Interviewer: The target is a YCII-related domain-containing protein from the Terrabacteria group, with this sequence: MPAPPRQPDDNLGRSPPDHLTGDSEGTNNQMPTFMAIITYGDRAIRDTARPRHREYLQHLLDTGKLHESGPFTDDSGAAIVYRAADEAEARSLLENDPYSQDGALAESRLVEWNILFSSRA

The starting binder is a nanobody: EVQLQASGGGLVQPGGSLRLSCAASGIISRILAMSWYRQAPGKQREVVATIARHGTTYYQDSVEGRFTISRDMAKNTVYLQMNSLKPEDTAVYFCNAFVSGTYWRRYWGQGTQVTVSS

Co-folded model of the target and the binder:
Amino acid sequence: MPAPPRQPDDNLGRSPPDHLTGDSEGTNNQMPTFMAIITYGDRAIRDTARPRHREYLQHLLDTGKLHESGPFTDDSGAAIVYRAADEAEARSLLENDPYSQDGALAESRLVEWNILFSSRA
Amino acid sequence: EVQLQASGGGLVQPGGSLRLSCAASGIISRILAMSWYRQAPGKQREVVATIARHGTTYYQDSVEGRFTISRDMAKNTVYLQMNSLKPEDTAVYFCNAFVSGTYWRRYWGQGTQVTVSS
């Protein structure tokens, strides 16, 4: 990483758990976390895009870019929590989602999220 | 903000063709997808076709093979070529754009009337 050992991006949202767990060494930087809340739009477009959307999220999970995701129980939308180096990467991850690209969403919100309390270690 | 100007509607006989245009202006670099919707009297607005920024397209089953969505990147304009028009295609057609930013939302153009007279 081009950044020095004392990174300037502290206070940003971090990967789960918020205390440097997982497969990283203790000197690595924690990835910030970003929460997207997506609101579903047209049902037909969403149904058509859903398999590619799920494949995309699985790929992000497999490559360390996804913290967690799931639809709301009222079927109004979903939360998607990314692991990304910065807001620009997180925005790109949401923009590349088949739901965003195919026009399946009515709206979305993306914010950096500092996880202070979690039941996961 | 994004502004959309739709045009190209009109009266046409069954089997005829029309081409709708939707010119985008404003902060167009954040447009992720552009779509055509239509609304017939007494019916809900429905998606007709979508073209994503990276070129992927979607068509409603009833228009696939007859309508083609395309774009001109230099003019920031999306087109809907409508061939083999049928009376059931009669509707007000709207374009919109899904836009990223602080709020990720759709911006809608004014409608343009398409009438296919039997």

Where is the site?

Designer: It spans the target's strand from A106 to L110, helical residues including I45, R91, L94, E95 and S100 to D102, and loop residues D42, G103 and L105. Numbering is sequential along each chain, with no antibody scheme. All structures and effects on binding here come from computation rather than experiment.

Interviewer: In the binder's CDR1, L32 rests against target E95. Is L32D harmful or helpful to the complex?

Designer: Harmful, by prediction, so leucine stays. The mutant has no reliable placement on the target, possibly because aspartate trades nonpolar contact for a negative charge beside a glutamate.

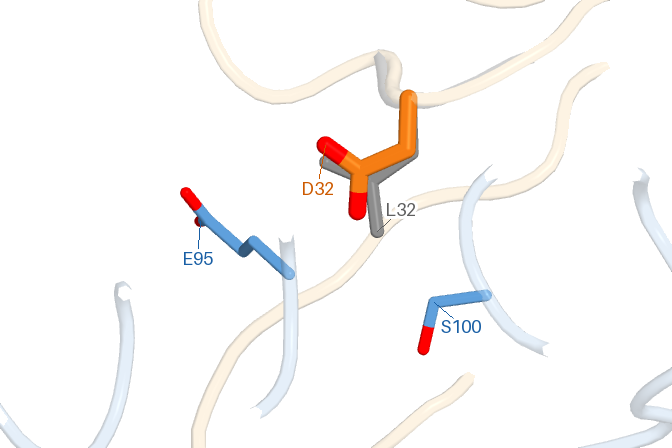
L32D is overlaid on the earlier pose, with the old side chain gray, the new one orange, and target E95 and S100 blue. Here and below, any dashes link polar atoms that lie close in one sampled model; some don't hold up in repeat predictions, and the text doesn't count them.

Interviewer: W104 in CDR3 touches target R91, L94, E95 and S108, and shares a backbone hydrogen bond with S108. Does W104N bind worse than the running best?

Designer: Yes, it is predicted to be worse and is dropped. No dependable pose emerges. A small polar amide probably cannot cover the surface that the ring does.

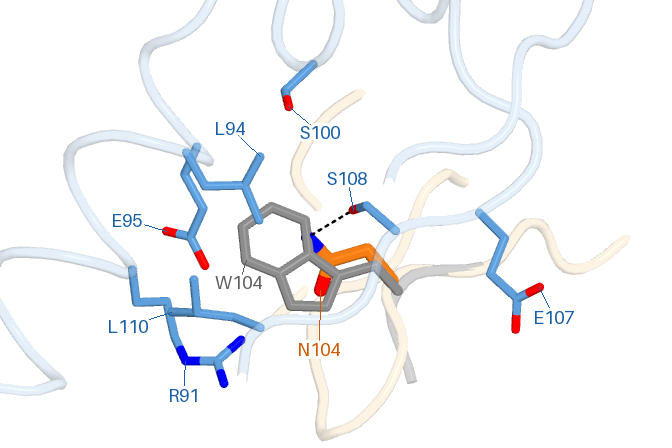
W104N is shown with target R91, L94, E95 and S108.

Interviewer: Y58K/W104F changes that same tryptophan along with CDR2's Y58, which lies against target I45 and T48. Is the pair likely to hurt the interaction?

Designer: No, it should help, and it becomes the running best. F104 keeps the tryptophan's contacts and backbone bond. K58 gives up the tyrosine's packing and sits near the like-charged target R52, while binder V47 loses target D42. The smaller ring may fit better, but neither replacement can take the credit alone.

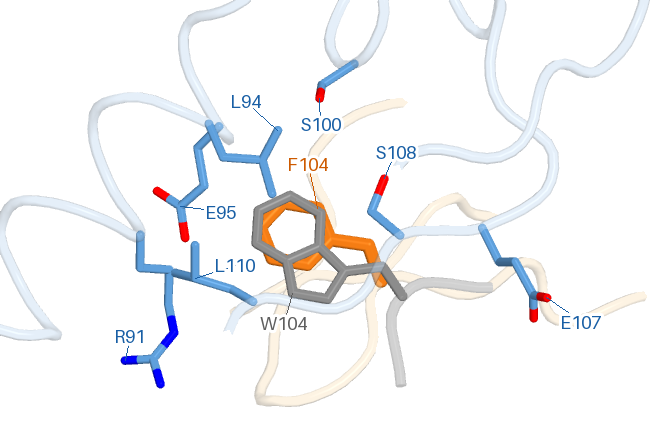
W104F is shown among target R91, L94, E95 and S108.

Interviewer: R106 in CDR3 hydrogen-bonds to the backbone of target G103 and L105, and leans on G103. Is R106Q harmful or helpful?

Designer: Helpful in the model, and it is carried forward. Glutamine keeps the bond to L105 and packs against target A106. Binder V47 regains target D42, though binder T102 loses a backbone bond to target L110. A shorter, neutral hydrogen-bonding side chain may sit more easily beside the strand.

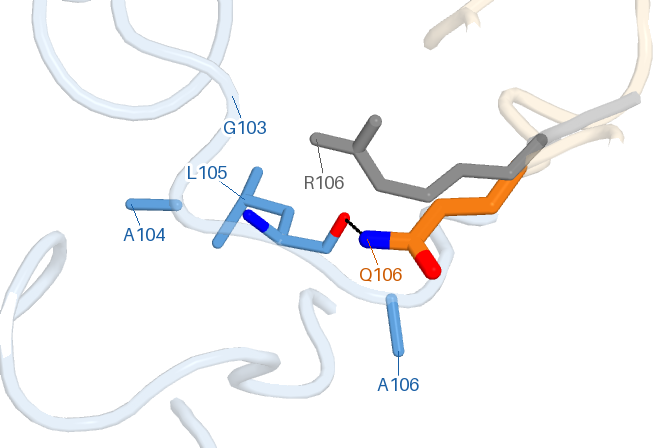
R106Q appears beside target G103, L105 and A106.

Interviewer: Y103 in CDR3 lies against target R109. Is the Y103D mutant worse at binding than the running best?

Designer: Yes, it is computed to be far worse, so tyrosine stays. No convincing complex forms. Although aspartate could pair with arginine, it removes nonpolar bulk and may be repelled by target E107.

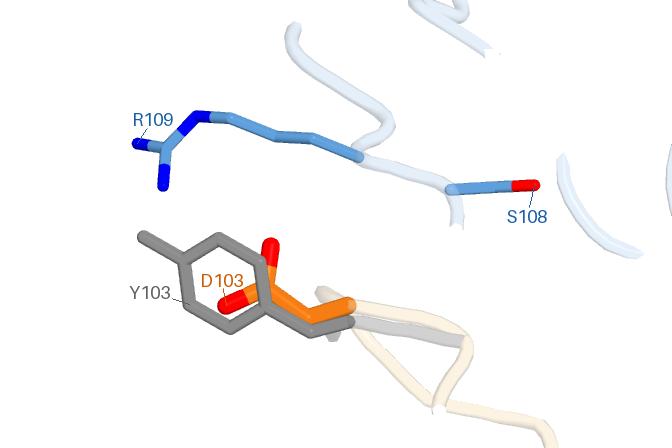
Y103D is drawn with target S108 and R109.

Interviewer: A52 in CDR2 only grazes target Q101. Is A52R likely to hurt?

Designer: No, it is expected to help, and it joins the running best. The arginine reaches target Q101 and D102, forming a salt bridge with D102. Binder L32 also picks up target S100, and binder F98 picks up target G103. These gains presumably outweigh the nearby positive charge of the target's own R52.

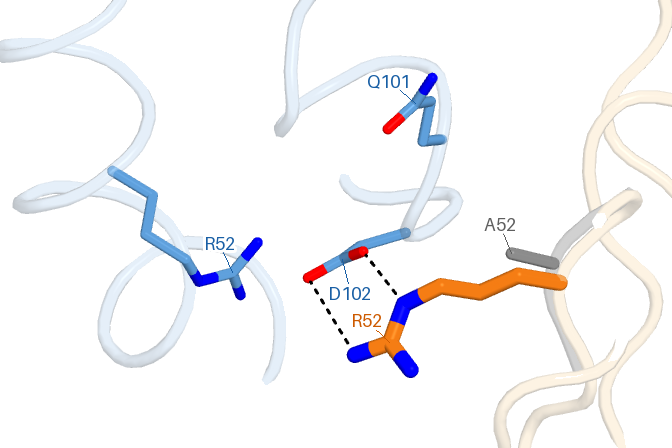
A52R is shown with target R52, Q101 and D102.

Interviewer: A33 in CDR1 lightly brushes target Q101, D102 and G103. Does A33G harm or help the complex?

Designer: It is predicted to harm it and is set aside. Glycine makes no lasting contact. Binder L32 loses target S100, and binder Y37 and V47 lose target D42, although binder T102 regains its bond to target L110. Added flexibility may unsettle the loop.

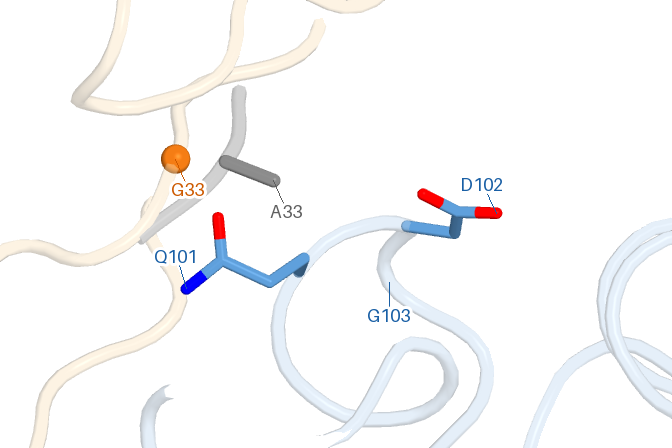
A33G appears near target Q101, D102 and G103.

Interviewer: Binder L32 now touches target E95 and S100. Does L32F bind worse than the running best?

Designer: Yes, far worse by prediction, so leucine remains. The mutant cannot be placed with confidence. Since aspartate also fares poorly, this spot seems to need a nonpolar side chain of moderate size.

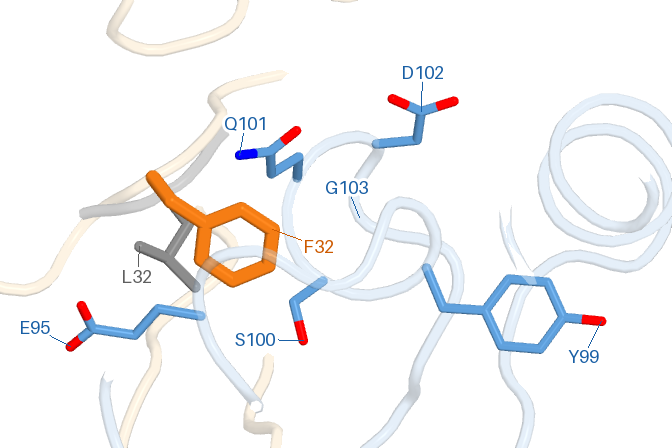
L32F is overlaid on the earlier pose near target E95, Y99 and S100.

Interviewer: The binder's S100, in CDR3, touches target E95 and hydrogen-bonds to it. Is S100T likely to hurt the interaction?

Designer: Yes, it is expected to hurt badly, and serine is kept. The pose becomes uncertain. Threonine still has a hydroxyl, but its extra methyl may crowd the site or turn that hydroxyl away.

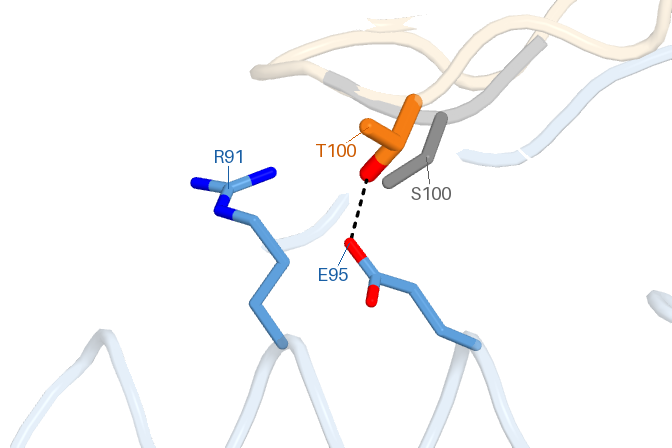
S100T is shown with target R91 and E95.

Interviewer: F98 in CDR3 sits against target S100, G103 and L105. Is F98Q harmful or helpful?

Designer: Very harmful in the model, so it is discarded. There is no trustworthy pose to inspect, but a flexible polar side chain is probably a poor substitute for a flat ring against this loop.

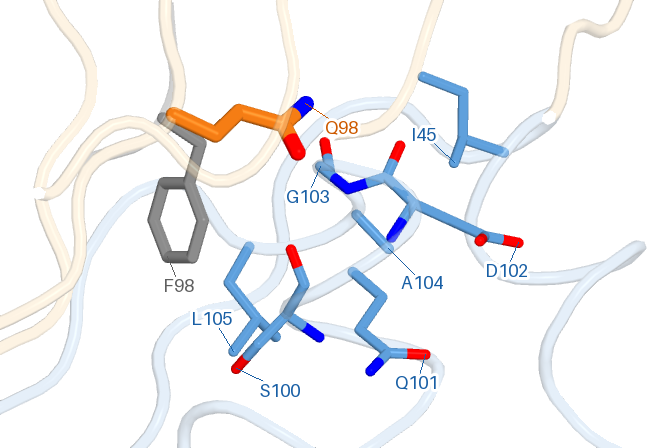
F98Q is overlaid on the earlier pose beside target S100, G103 and L105.

Interviewer: Binder F104 contacts target R91, L94, E95 and S108, with the backbone bond to S108. Is the reversion F104W worse than the running best?

Designer: Yes, predicted binding is far worse, with no settled pose, and phenylalanine stays. Tryptophan does fit in the starting design, so the intervening replacements may leave less room for its larger ring.

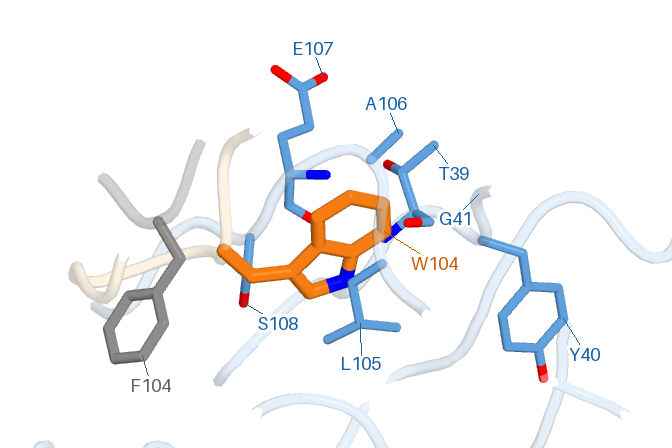
F104W is overlaid on the earlier pose, with target Y40, L105, E107 and S108 among the residues drawn.

Interviewer: Back at binder Y103, which rests on target R109, is Y103I likely to hurt?

Designer: No, it should help, and it enters the running best. Isoleucine packs against target E107, and binder G101 gains a backbone hydrogen bond to target R91. Beta-branched residues favor extended backbones, and unlike aspartate this one offers nonpolar surface, so it may suit the neighboring strand on both counts.

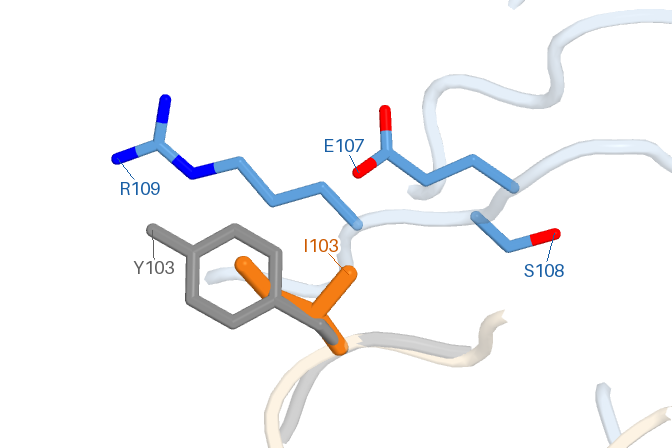
Y103I is shown along target E107, S108 and R109.

Interviewer: Binder F104 still lies among target R91, L94, E95 and S108. Is F104N harmful or helpful?

Designer: Harmful, as computed, so it is not kept. Asparagine retains the backbone bond and contact with S108 and adds a hydrogen bond to it, but loses the other partners. Binder I103 gains target R109, while binder S100 loses its bond to E95, and binder L32 and F98 shed some packing. The new polar bond apparently cannot repay the loss of the ring.

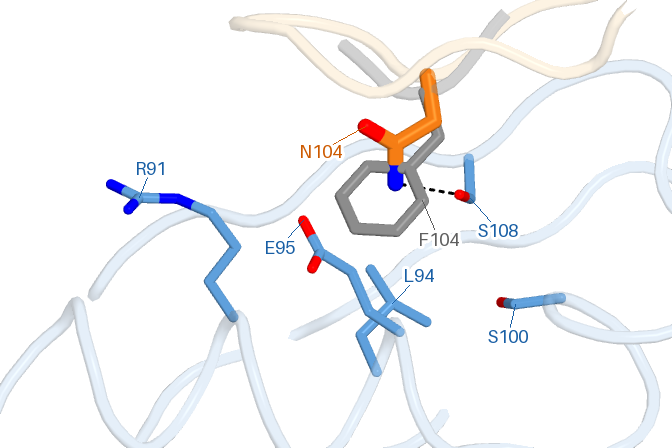
F104N is drawn with target R91, L94, E95 and S108.

Interviewer: G101 in CDR3 bonds through its backbone to target R91. Does G101R bind worse than the running best?

Designer: Yes, far worse in the prediction, and glycine stays. No reliable arrangement appears. Arginine may repel R91, or the loop may need a backbone shape that glycine adopts more readily.

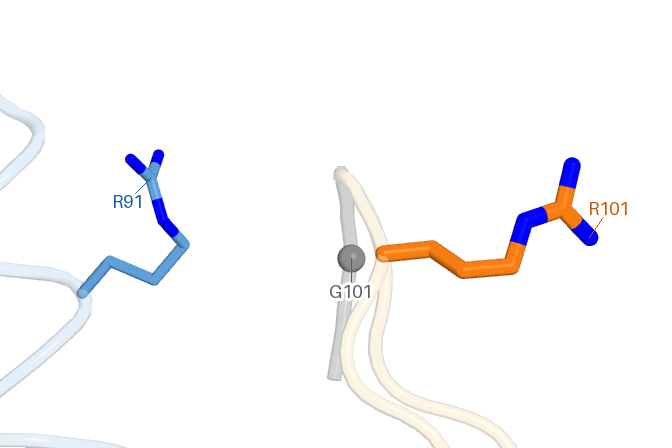
G101R appears beside target R91.

Interviewer: Binder F98 covers the target around S100, G103 and L105. Is F98L likely to hurt?

Designer: Yes, a large loss is predicted, so the ring is retained. The mutant finds no clear pose. Leucine is hydrophobic too, which suggests that the ring's shape or reach also matters.

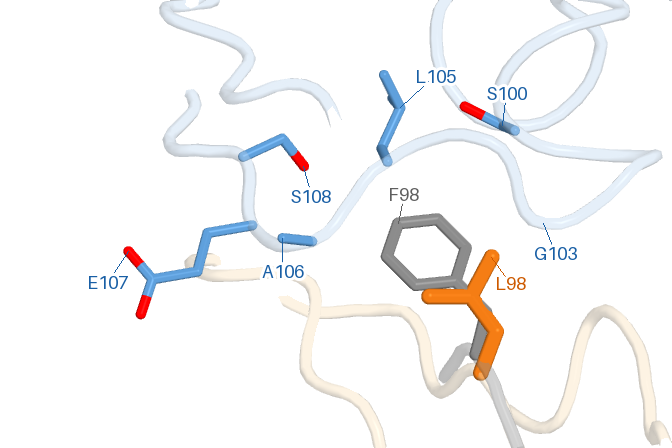
F98L is shown with target S100, G103 and L105.

Interviewer: Is F104V, replacing the binder's ring against target R91, L94, E95 and S108, harmful or helpful?

Designer: Strongly harmful, by prediction, and it is dropped. Its placement is unresolved. Valine may be too short to span this patch, and it cannot offer asparagine's side-chain hydrogen bond in return.

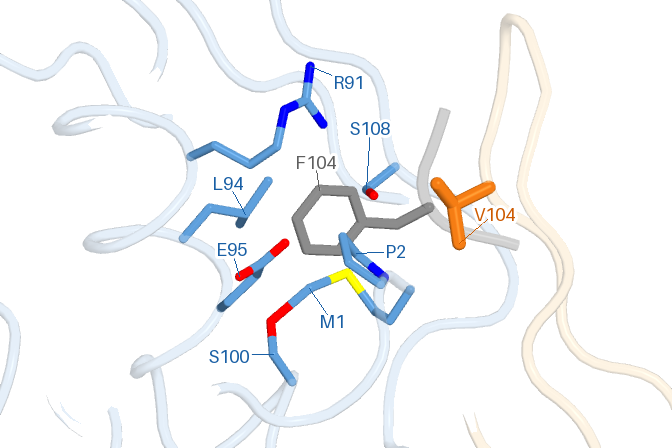
F104V appears with target R91, L94, E95 and S108.

Interviewer: F104K puts lysine in place of the ring on that same patch. Is it worse than the running best?

Designer: Yes, modelled binding is far worse, with no credible pose, so F104 remains. Lysine has length but no flat face, and it would probably bring positive charge close to target R91.

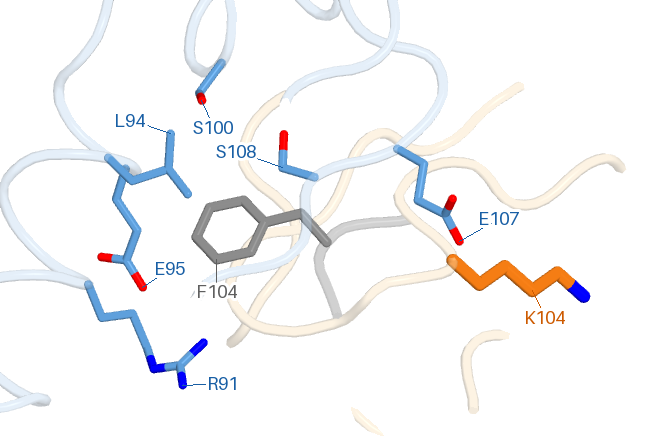
F104K is overlaid on the earlier pose among target R91, L94, E95 and S108.

Interviewer: And is F98K, at the binder's contact with the target's S100 to L105 stretch, likely to hurt?

Designer: Yes, it is expected to hurt severely and is left out. The complex is again poorly defined. Like glutamine and leucine, lysine lacks the ring, and burying its charge could add a further cost.

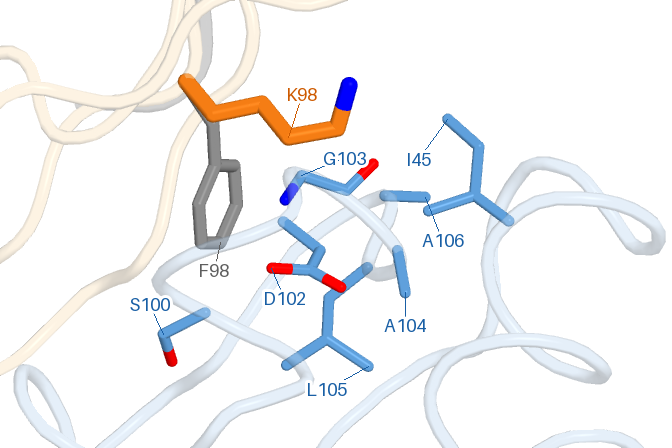
F98K is overlaid on the earlier pose near target S100, G103 and L105.

Interviewer: Binder A33 now skims target S100, Q101, D102 and G103. Is A33P harmful or helpful?

Designer: Helpful, according to the prediction, and it is kept. Proline packs against target Q101 and D102. Binder R52 loses its packing with D102 but keeps the salt bridge, binder F98 loses target G103, and binder G101 loses its bond to target R91. Given the opposite result with glycine, a stiffer loop with more contact surface is a plausible explanation.

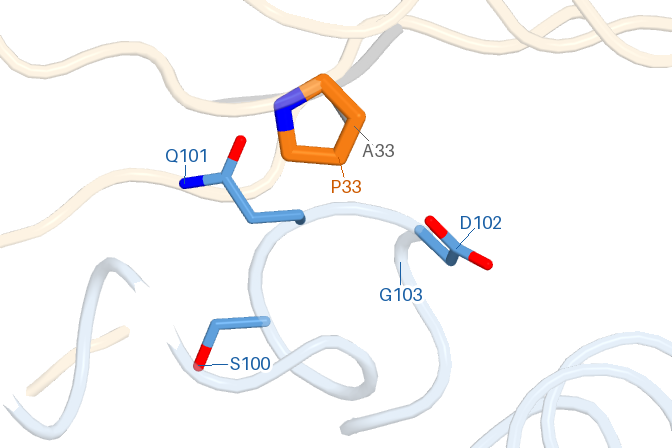
A33P is shown beside target S100, Q101, D102 and G103.

Interviewer: Which design is best overall?

Designer: The one carrying A33P/A52R/Y58K/Y103I/W104F/R106Q. It is predicted to bind far better than the start, and its interface is modelled with confidence. Its sequence is: EVQLQASGGGLVQPGGSLRLSCAASGIISRILPMSWYRQAPGKQREVVATIRRHGTTKYQDSVEGRFTISRDMAKNTVYLQMNSLKPEDTAVYFCNAFVSGTIFRQYWGQGTQVTVSS

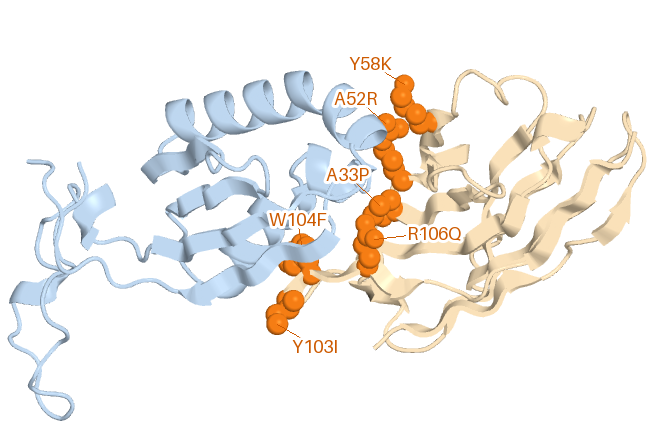
The whole final complex is shown with the target pale blue, the binder pale orange, and side chains that differ from the start as orange spheres.

Interviewer: What does this target want from a binder?

Designer: The predictions favor two phenylalanines in CDR3. F98 lies against target S100 and L105, while F104 covers target R91, L94 and E95 and pairs its backbone with target S108. Along the strand, they favor nonpolar I103 against target E107 and R109, and neutral Q106 bonding to the backbone of target L105.

The target's acidic residues take positive partners, with binder R52 at D102, binder R53 at E95 and binder R105 at E107, though only the first pairing is tested by a replacement. Target E95 also receives a hydrogen bond from binder S100 and contact from binder L32, and proline is preferred at binder position 33, against target Q101 and D102. The separate worth of binder K58 is unknown.

In the binder, the predictions argue against aspartate at 32 or 103, glycine at 33, arginine at 101, and giving up either phenylalanine. They also favor a close match in shape, since even conservative replacements such as L32F, F98L, S100T and F104W carry a large predicted cost.